Target: DUF1508 domain-containing protein, with the sequence MKKYYVNKKAQANGDHEVHHENCIYLPSIDNRKYLGQFSSCKDAVREAKKDYSKANGCKTCSNECHTS

Starting antibody Fv, numbered sequentially along each chain: VH: QVQLVQSGAEVKKPGASVKVSCKASGYILIEHFINWVRQAPGQGLEWMGWIRPENGFANYAQKVQGRVTMTADTSTSTAYMDLRSLRSDDTAVYYCARFVWYRGSLVIDVWGQGTTVTVSS VL: DIVMTQTPLSLSVTPGQPASISCKSSQSVVENSYGTLLYWYLQKPGQPPQLLIYKVSERFSGVPDRFSGSGSGTDFTLKISRVEAEDVGIYYCMQMSDQKFTFGQGTKVEIK

Predicted complex (target, then binder):
Amino acid sequence: MKKYYVNKKAQANGDHEVHHENCIYLPSIDNRKYLGQFSSCKDAVREAKKDYSKANGCKTCSNECHTS
Amino acid sequence: QVQLVQSGAEVKKPGASVKVSCKASGYILIEHFINWVRQAPGQGLEWMGWIRPENGFANYAQKVQGRVTMTADTSTSTAYMDLRSLRSDDTAVYYCARFVWYRGSLVIDVWGQGTTVTVSS
Amino acid sequence: DIVMTQTPLSLSVTPGQPASISCKSSQSVVENSYGTLLYWYLQKPGQPPQLLIYKVSERFSGVPDRFSGSGSGTDFTLKISRVEAEDVGIYYCMQMSDQKFTFGQGTKVEIK
């Protein structure tokens, strides 16, 4: 189980990236929203999509869930 | 003004340990990761690892894995690097440095003044 | 493991003349939504390193425009169009991949 966060800022393509707590690309405190604790990025991305329909896993820390 | 102020020079014998401190001011320590980088006399920069101060998670360079522990004390705004089983080739200046987001990219922008650790018999 | 190789290792330059430093990576430097993760640092005598260039070619705050970076893939270059006395020091390229950092071995720039 790891804590997951979604970046509040969209990328150029409209995606909001999902990161776990130990990712080097973890957004600043003001730019991230806590999603909860999950055993996989799949559940974290599902949770993030409640706020951001284009939520997407970070290629570095959540590659299984990275689609764009 | 953002600053990282490090503890003073240390002289150690082989086999001992050293703990270098890095006190952050001008920002909140848990906002940014802290890197540790060392430089042996006349040599280049060698990355040792980084720590996420908020939760104590550290990512170590392979060369020092097993001998180094990086910690942070948020109540004193201070990061620490503890290097054990010292050898003469650990003689170096040790720097702490922070990551920040700068114009959409991660950069190492502020460095401590360095701490000289000398390991000699 | 990625190795960063700088050439030359030492450079002696007449003031006002250009300087060029090569940095070659053993693998393509990471390129992602945050840019191409290639950096240049200058360490002046007696000082900690300072950031010059990030994202291959972007100058950090306060860096004079005589410094420029270029390159892609495995080959990168830092150029100083007119070397000044204050530019003396050791220049390092650095890359980030797999959440780890690797410095080149450094290039010492001196005034002759």

Every structure and outcome here is a computed prediction, and none has been measured.

## Heavy F99L

Problem: Heavy Phe99, in CDR-H3, rests against target Ile24. What does F99L do?

Solution: Predicted binding is stronger, and this design becomes the parent. Leucine keeps the contact, so a smaller aliphatic side chain may fit beside Ile24 more easily than a rigid ring.

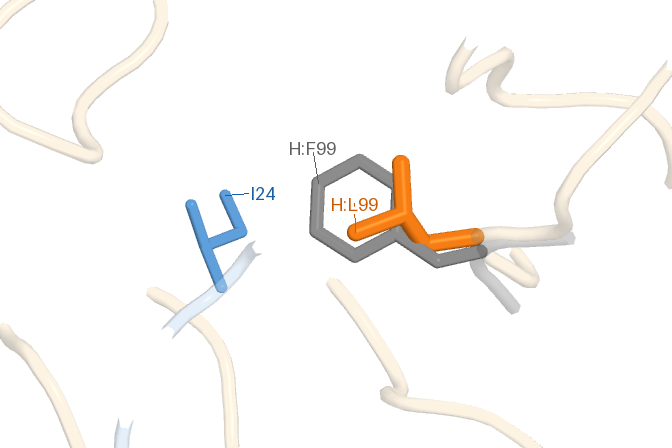
Heavy F99L beside target Ile24, with the old side chain gray, the new one orange and the target blue. Each close-up shows one of several predicted models, with close polar atoms joined by dashes; the text goes by what most predictions agree on, which may be fewer bonds.

## Light M96L

Problem: Light Met96, in CDR-L3, touches target Ile24 and Tyr25. How does M96L compare?

Solution: It is expected to enhance affinity and is carried forward. Both contacts remain, and light Leu37 now meets Tyr25 too. Leucine, less flexible than methionine, may organize this hydrophobic cluster better.

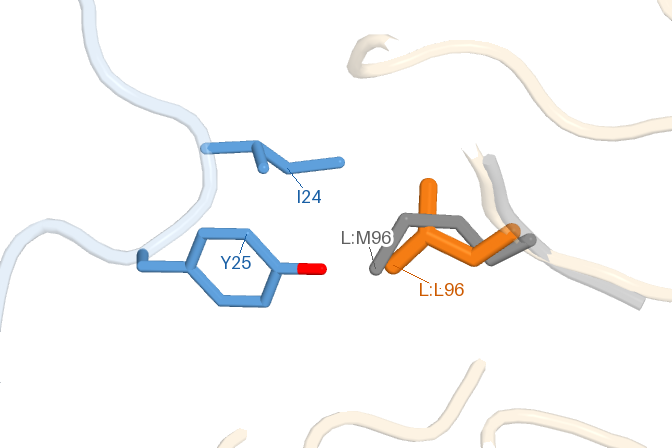
Light M96L with target Ile24 and Tyr25.

## Heavy F57Y

Problem: Heavy Phe57, in CDR-H2, lies against target Asn22. Does the hydroxyl added by F57Y matter?

Solution: The mutation is predicted to be tolerated, without benefit, so the parent stays. Tyrosine makes the same contact, and its hydroxyl apparently adds little.

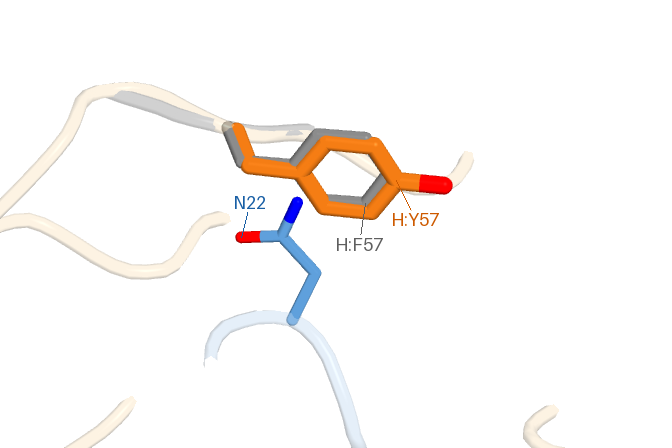
Heavy F57Y with target Asn22.

## Heavy R52A

Problem: Heavy Arg52, in CDR-H2, hydrogen-bonds to the backbone of target Glu21 and sits near the positively charged target Arg32. What follows from R52A?

Solution: Predicted binding hardly changes, and arginine stays. Alanine makes no lasting target contact, while heavy Glu31 gains one with target Ile29. Relief from charge repulsion may offset the lost bond.

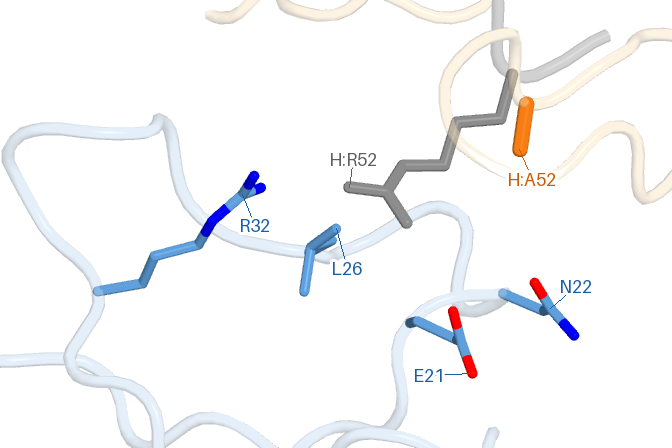
Heavy R52A with target Glu21, Asn22, Leu26 and Arg32.

## Heavy W101T

Problem: Heavy Trp101, in CDR-H3, presses against target Tyr25 and hydrogen-bonds to the backbone of target Leu26. What happens with W101T?

Solution: Predicted binding is far weaker, and the design is dropped. The complex cannot be modelled reliably, so new contacts are unknown. Threonine is probably too short to replace either interaction.

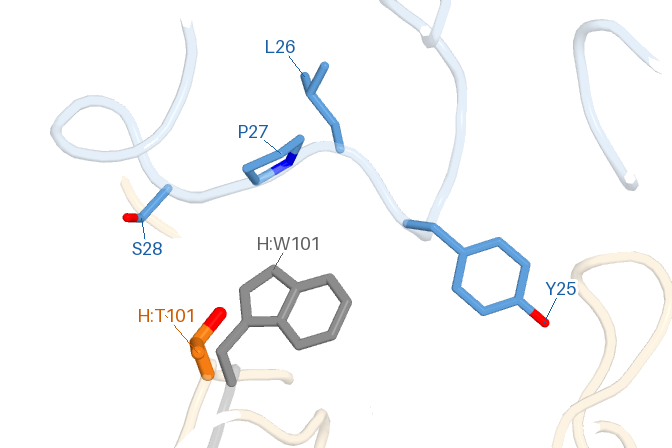
Heavy W101T with target Tyr25 through Ser28.

## Light L96D

Problem: Light Leu96 contacts target Ile24 and Tyr25. How does L96D fare?

Solution: It is predicted to be severely damaging, so leucine stays. Aspartate hydrogen-bonds to Tyr25 but gives up the packing, and heavy Leu99 loses Ile24. One bond probably cannot repay the cost of placing a charge among hydrophobic groups.

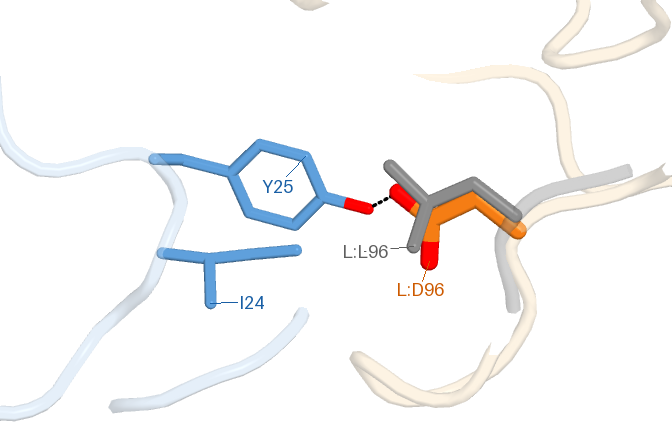
Light L96D with target Ile24 and Tyr25.

## Heavy W101V

Problem: Heavy Trp101 engages target Tyr25 and the Leu26 backbone. What does W101V do to the design?

Solution: It gives a far poorer predicted binder, with no dependable binding geometry, and is set aside. Hydrophobicity alone seems insufficient, as valine lacks both the broad ring and a side-chain hydrogen-bond donor.

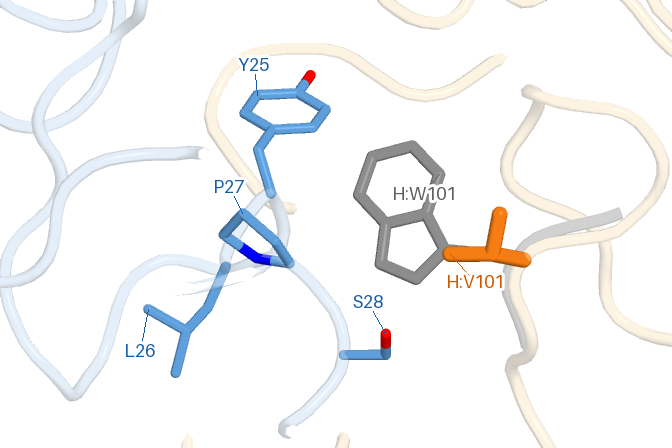
Heavy W101V with target Tyr25 through Ser28.

## Heavy W50N

Problem: Heavy Trp50, in CDR-H2, flanks target Ile24. What is the effect of W50N?

Solution: It is expected to reduce affinity and is not kept. Asparagine only grazes Ile24. Other contacts shift too: heavy Phe33 loses target Cys23, and light Gln99 trades target Thr60 for Cys23 and the Asn22 backbone. The large ring likely forms one wall of the pocket around Ile24.

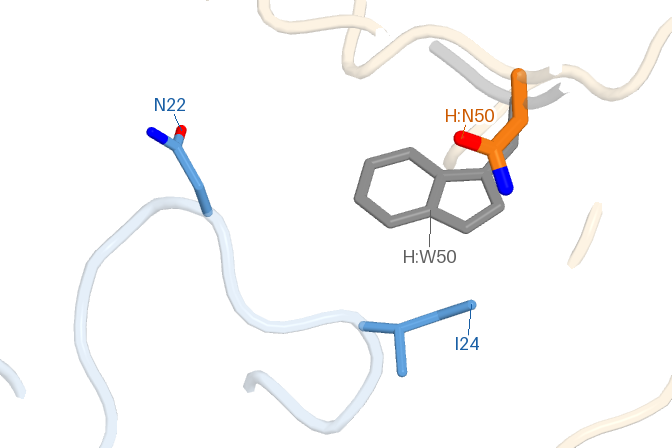
Heavy W50N with target Asn22 and Ile24.

## Heavy G104D

Problem: Heavy Gly104, in CDR-H3, has no consistent contact with the target. Does G104D make a difference?

Solution: The mutation is predicted to be advantageous and joins the parent. Aspartate has no stable target partner in this model either, so the contacts do not explain the gain.

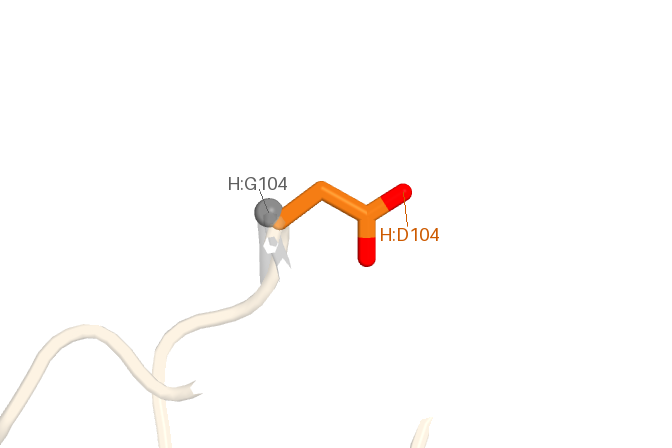
Heavy G104D, with no target residue near enough to draw.

## Heavy W101Y

Problem: W101Y changes the heavy-chain ring that meets target Tyr25 and the Leu26 backbone. How does it compare?

Solution: Predicted binding is weaker, and tryptophan stays. Tyrosine instead bonds to the Tyr25 backbone and touches target Pro27, while heavy Asp104 forms a salt bridge with target Lys9. The loss is milder than with threonine or valine, suggesting that an aromatic hydrogen-bond donor partly fills the role.

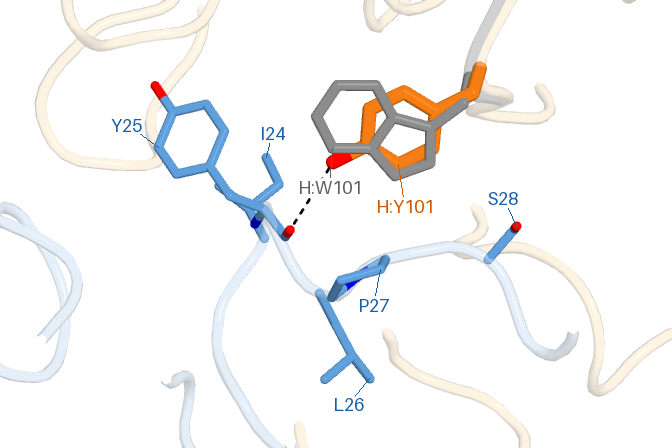
Heavy W101Y with target Ile24 through Ser28.

## Light L96I

Problem: In the current parent, light Leu96 leans on target Ile24. What comes of switching to its isomer, L96I?

Solution: This is expected to hurt, so the parent stands. Isoleucine loses Ile24 and only brushes target Tyr25. Branching closer to the backbone probably gives the side chain a poorer shape for this space.

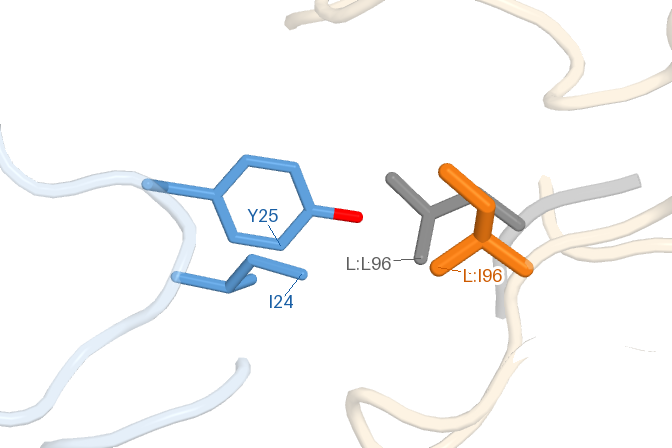
Light L96I with target Ile24 and Tyr25.

## Heavy L99I

Problem: Heavy Leu99 also touches target Ile24. What does the same swap, L99I, do here?

Solution: Predicted binding is about the same, and leucine is retained. Isoleucine makes only marginal contact with Ile24, so avoiding a bulky ring may matter more here than close packing.

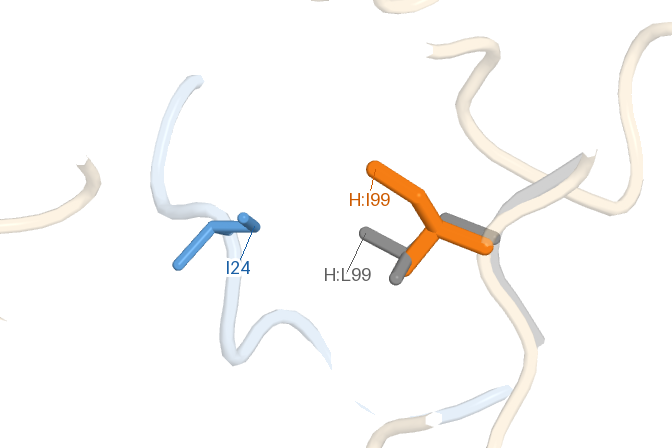
Heavy L99I with target Ile24.

## Light S33N

Problem: Light Ser33, in CDR-L1, hydrogen-bonds to target Gln11 and Glu17. How does S33N fare?

Solution: It is predicted to be neutral and is not adopted. Asparagine preserves both bonds and adds packing against Gln11. Either small polar residue seems to serve.

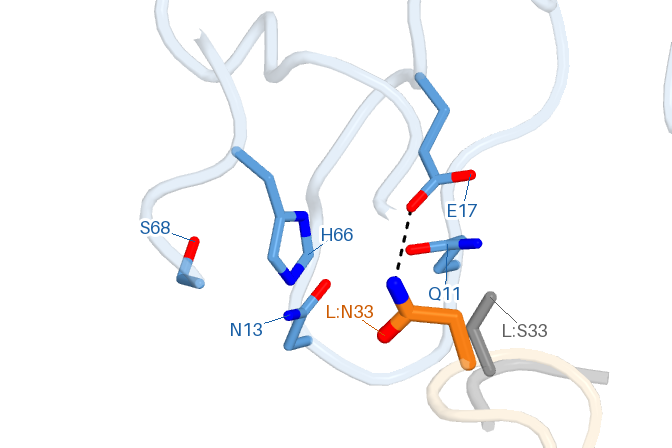
Light S33N with nearby target residues, including Gln11 and Glu17.

## Heavy W101T with Asp104

Problem: The parent now carries heavy Asp104, and heavy Trp101 still meets target Tyr25 and the Leu26 backbone. What does W101T do in this setting?

Solution: Once again it is expected to reduce affinity sharply and is discarded. No trustworthy bound structure emerges, and Asp104 apparently cannot compensate for the missing ring.

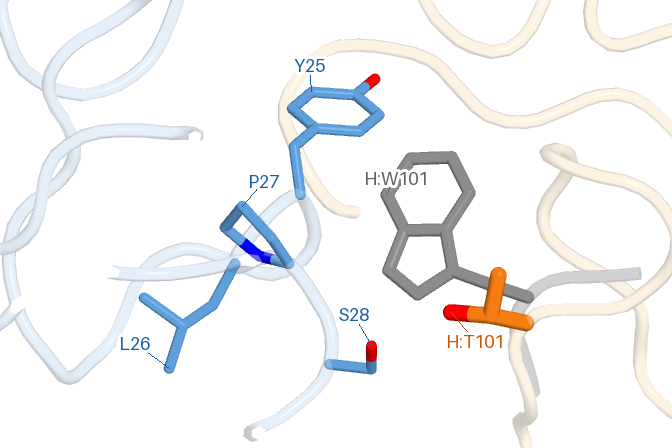
Heavy W101T with target Tyr25 through Ser28.

## Heavy F33I

Problem: Heavy Phe33, in CDR-H1, contacts target Cys23 and Ile24. What follows from F33I?

Solution: This design is a better predicted binder and becomes the parent. Isoleucine touches only Ile24. Heavy Arg52 moves its backbone bond from target Glu21 to Cys23, heavy Asn55 switches to the Glu21 backbone, and heavy Asp104 pairs with target Lys9. The smaller side chain may let neighboring loops settle more favorably.

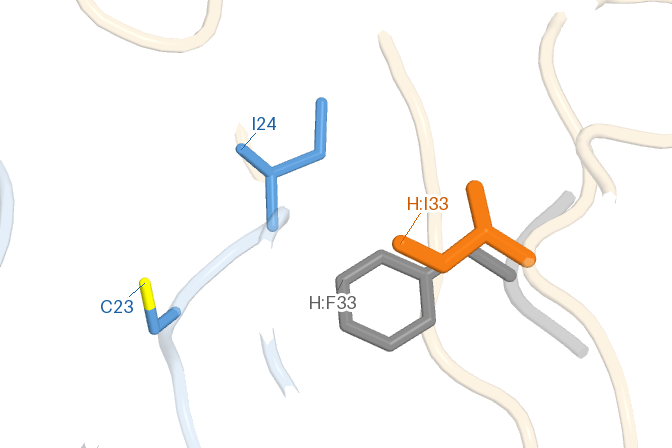
Heavy F33I with target Cys23 and Ile24.

## Light L96W

Problem: Light Leu96 now sits against both target Ile24 and Tyr25. What is the effect of L96W?

Solution: Predicted binding is much weaker, so leucine remains. Tryptophan touches both residues, but light Leu37 loses Tyr25. The large ring probably crowds the cluster.

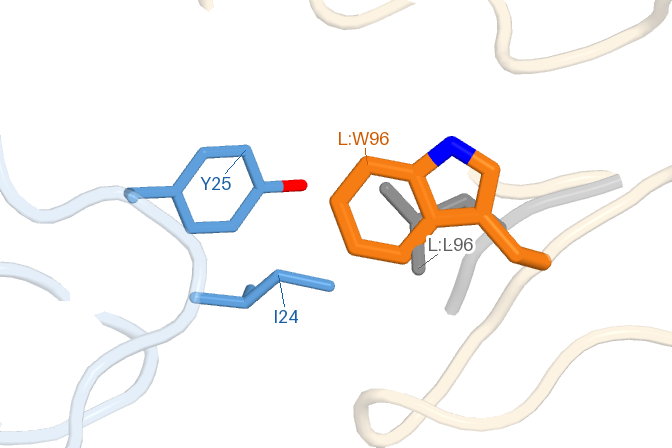
Light L96W with target Ile24 and Tyr25.

## Heavy F57Y with Ile33 and Asp104

Problem: Heavy Phe57 still rests on target Asn22. How does F57Y behave in the updated parent?

Solution: Again it is expected neither to help nor to hurt, and phenylalanine stays. The Asn22 contact persists, suggesting that either ring suffices.

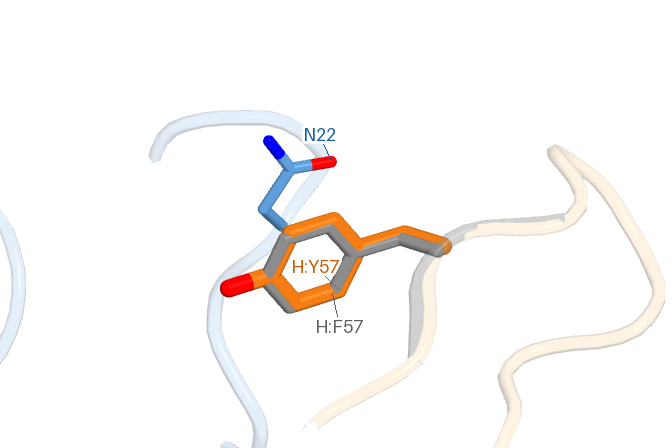
Heavy F57Y with target Asn22.

## Light F101W

Problem: Light Phe101, in CDR-L3, borders target Ile24. What does F101W change?

Solution: It is predicted to be tolerated, with no gain, leaving the parent unchanged. Tryptophan keeps the Ile24 contact, so this side of the pocket seems to have spare room.

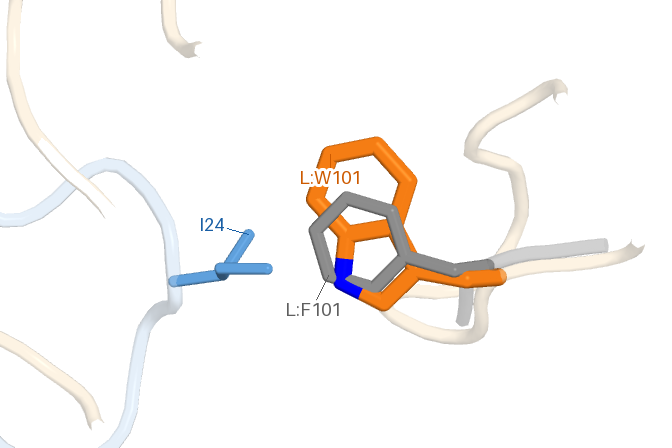
Light F101W with target Ile24.

## The best design

The top design combines heavy F33I, F99L and G104D with light M96L, and its predicted binding is far stronger than that of the start.

Final sequence: VH: QVQLVQSGAEVKKPGASVKVSCKASGYILIEHIINWVRQAPGQGLEWMGWIRPENGFANYAQKVQGRVTMTADTSTSTAYMDLRSLRSDDTAVYYCARLVWYRDSLVIDVWGQGTTVTVSS VL: DIVMTQTPLSLSVTPGQPASISCKSSQSVVENSYGTLLYWYLQKPGQPPQLLIYKVSERFSGVPDRFSGSGSGTDFTLKISRVEAEDVGIYYCMQLSDQKFTFGQGTKVEIK

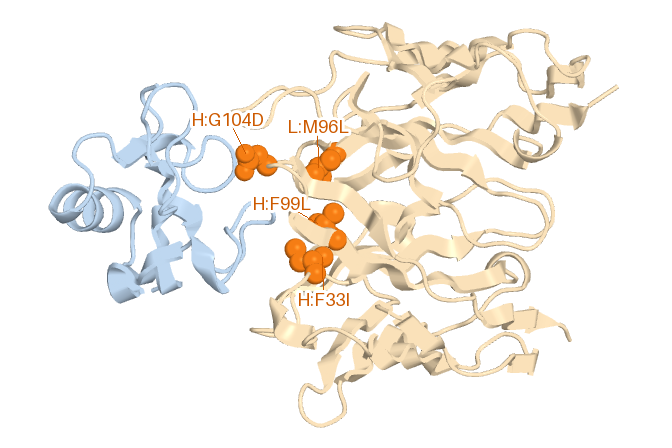
The final complex, with the target pale blue, the binder pale orange and side chains that differ from the start as orange spheres.

## What this target wants

The predictions favor a closely fitted hydrophobic pocket around target Ile24 and Tyr25. Medium aliphatic side chains suit three positions: isoleucine at heavy 33, leucine or isoleucine at heavy 99, and specifically leucine at light 96. Large rings are favored elsewhere, with heavy Trp50 and light Phe101 or Trp101 against Ile24. Heavy Trp101, which combines packing on Tyr25 with a bond to the target's Leu26 backbone, outperforms every replacement tried.

Around this core the predictions are more permissive, accepting phenylalanine or tyrosine at heavy 57, arginine or alanine at heavy 52, and serine or asparagine at light 33. They prefer aspartate to glycine at heavy 104, possibly because of target Lys9, although that salt bridge appears in only some models.

The changes to avoid are shrinking heavy Trp101, replacing heavy Trp50 with a small polar residue, and putting a negative charge, a bulky ring or a beta-branched side chain at light 96.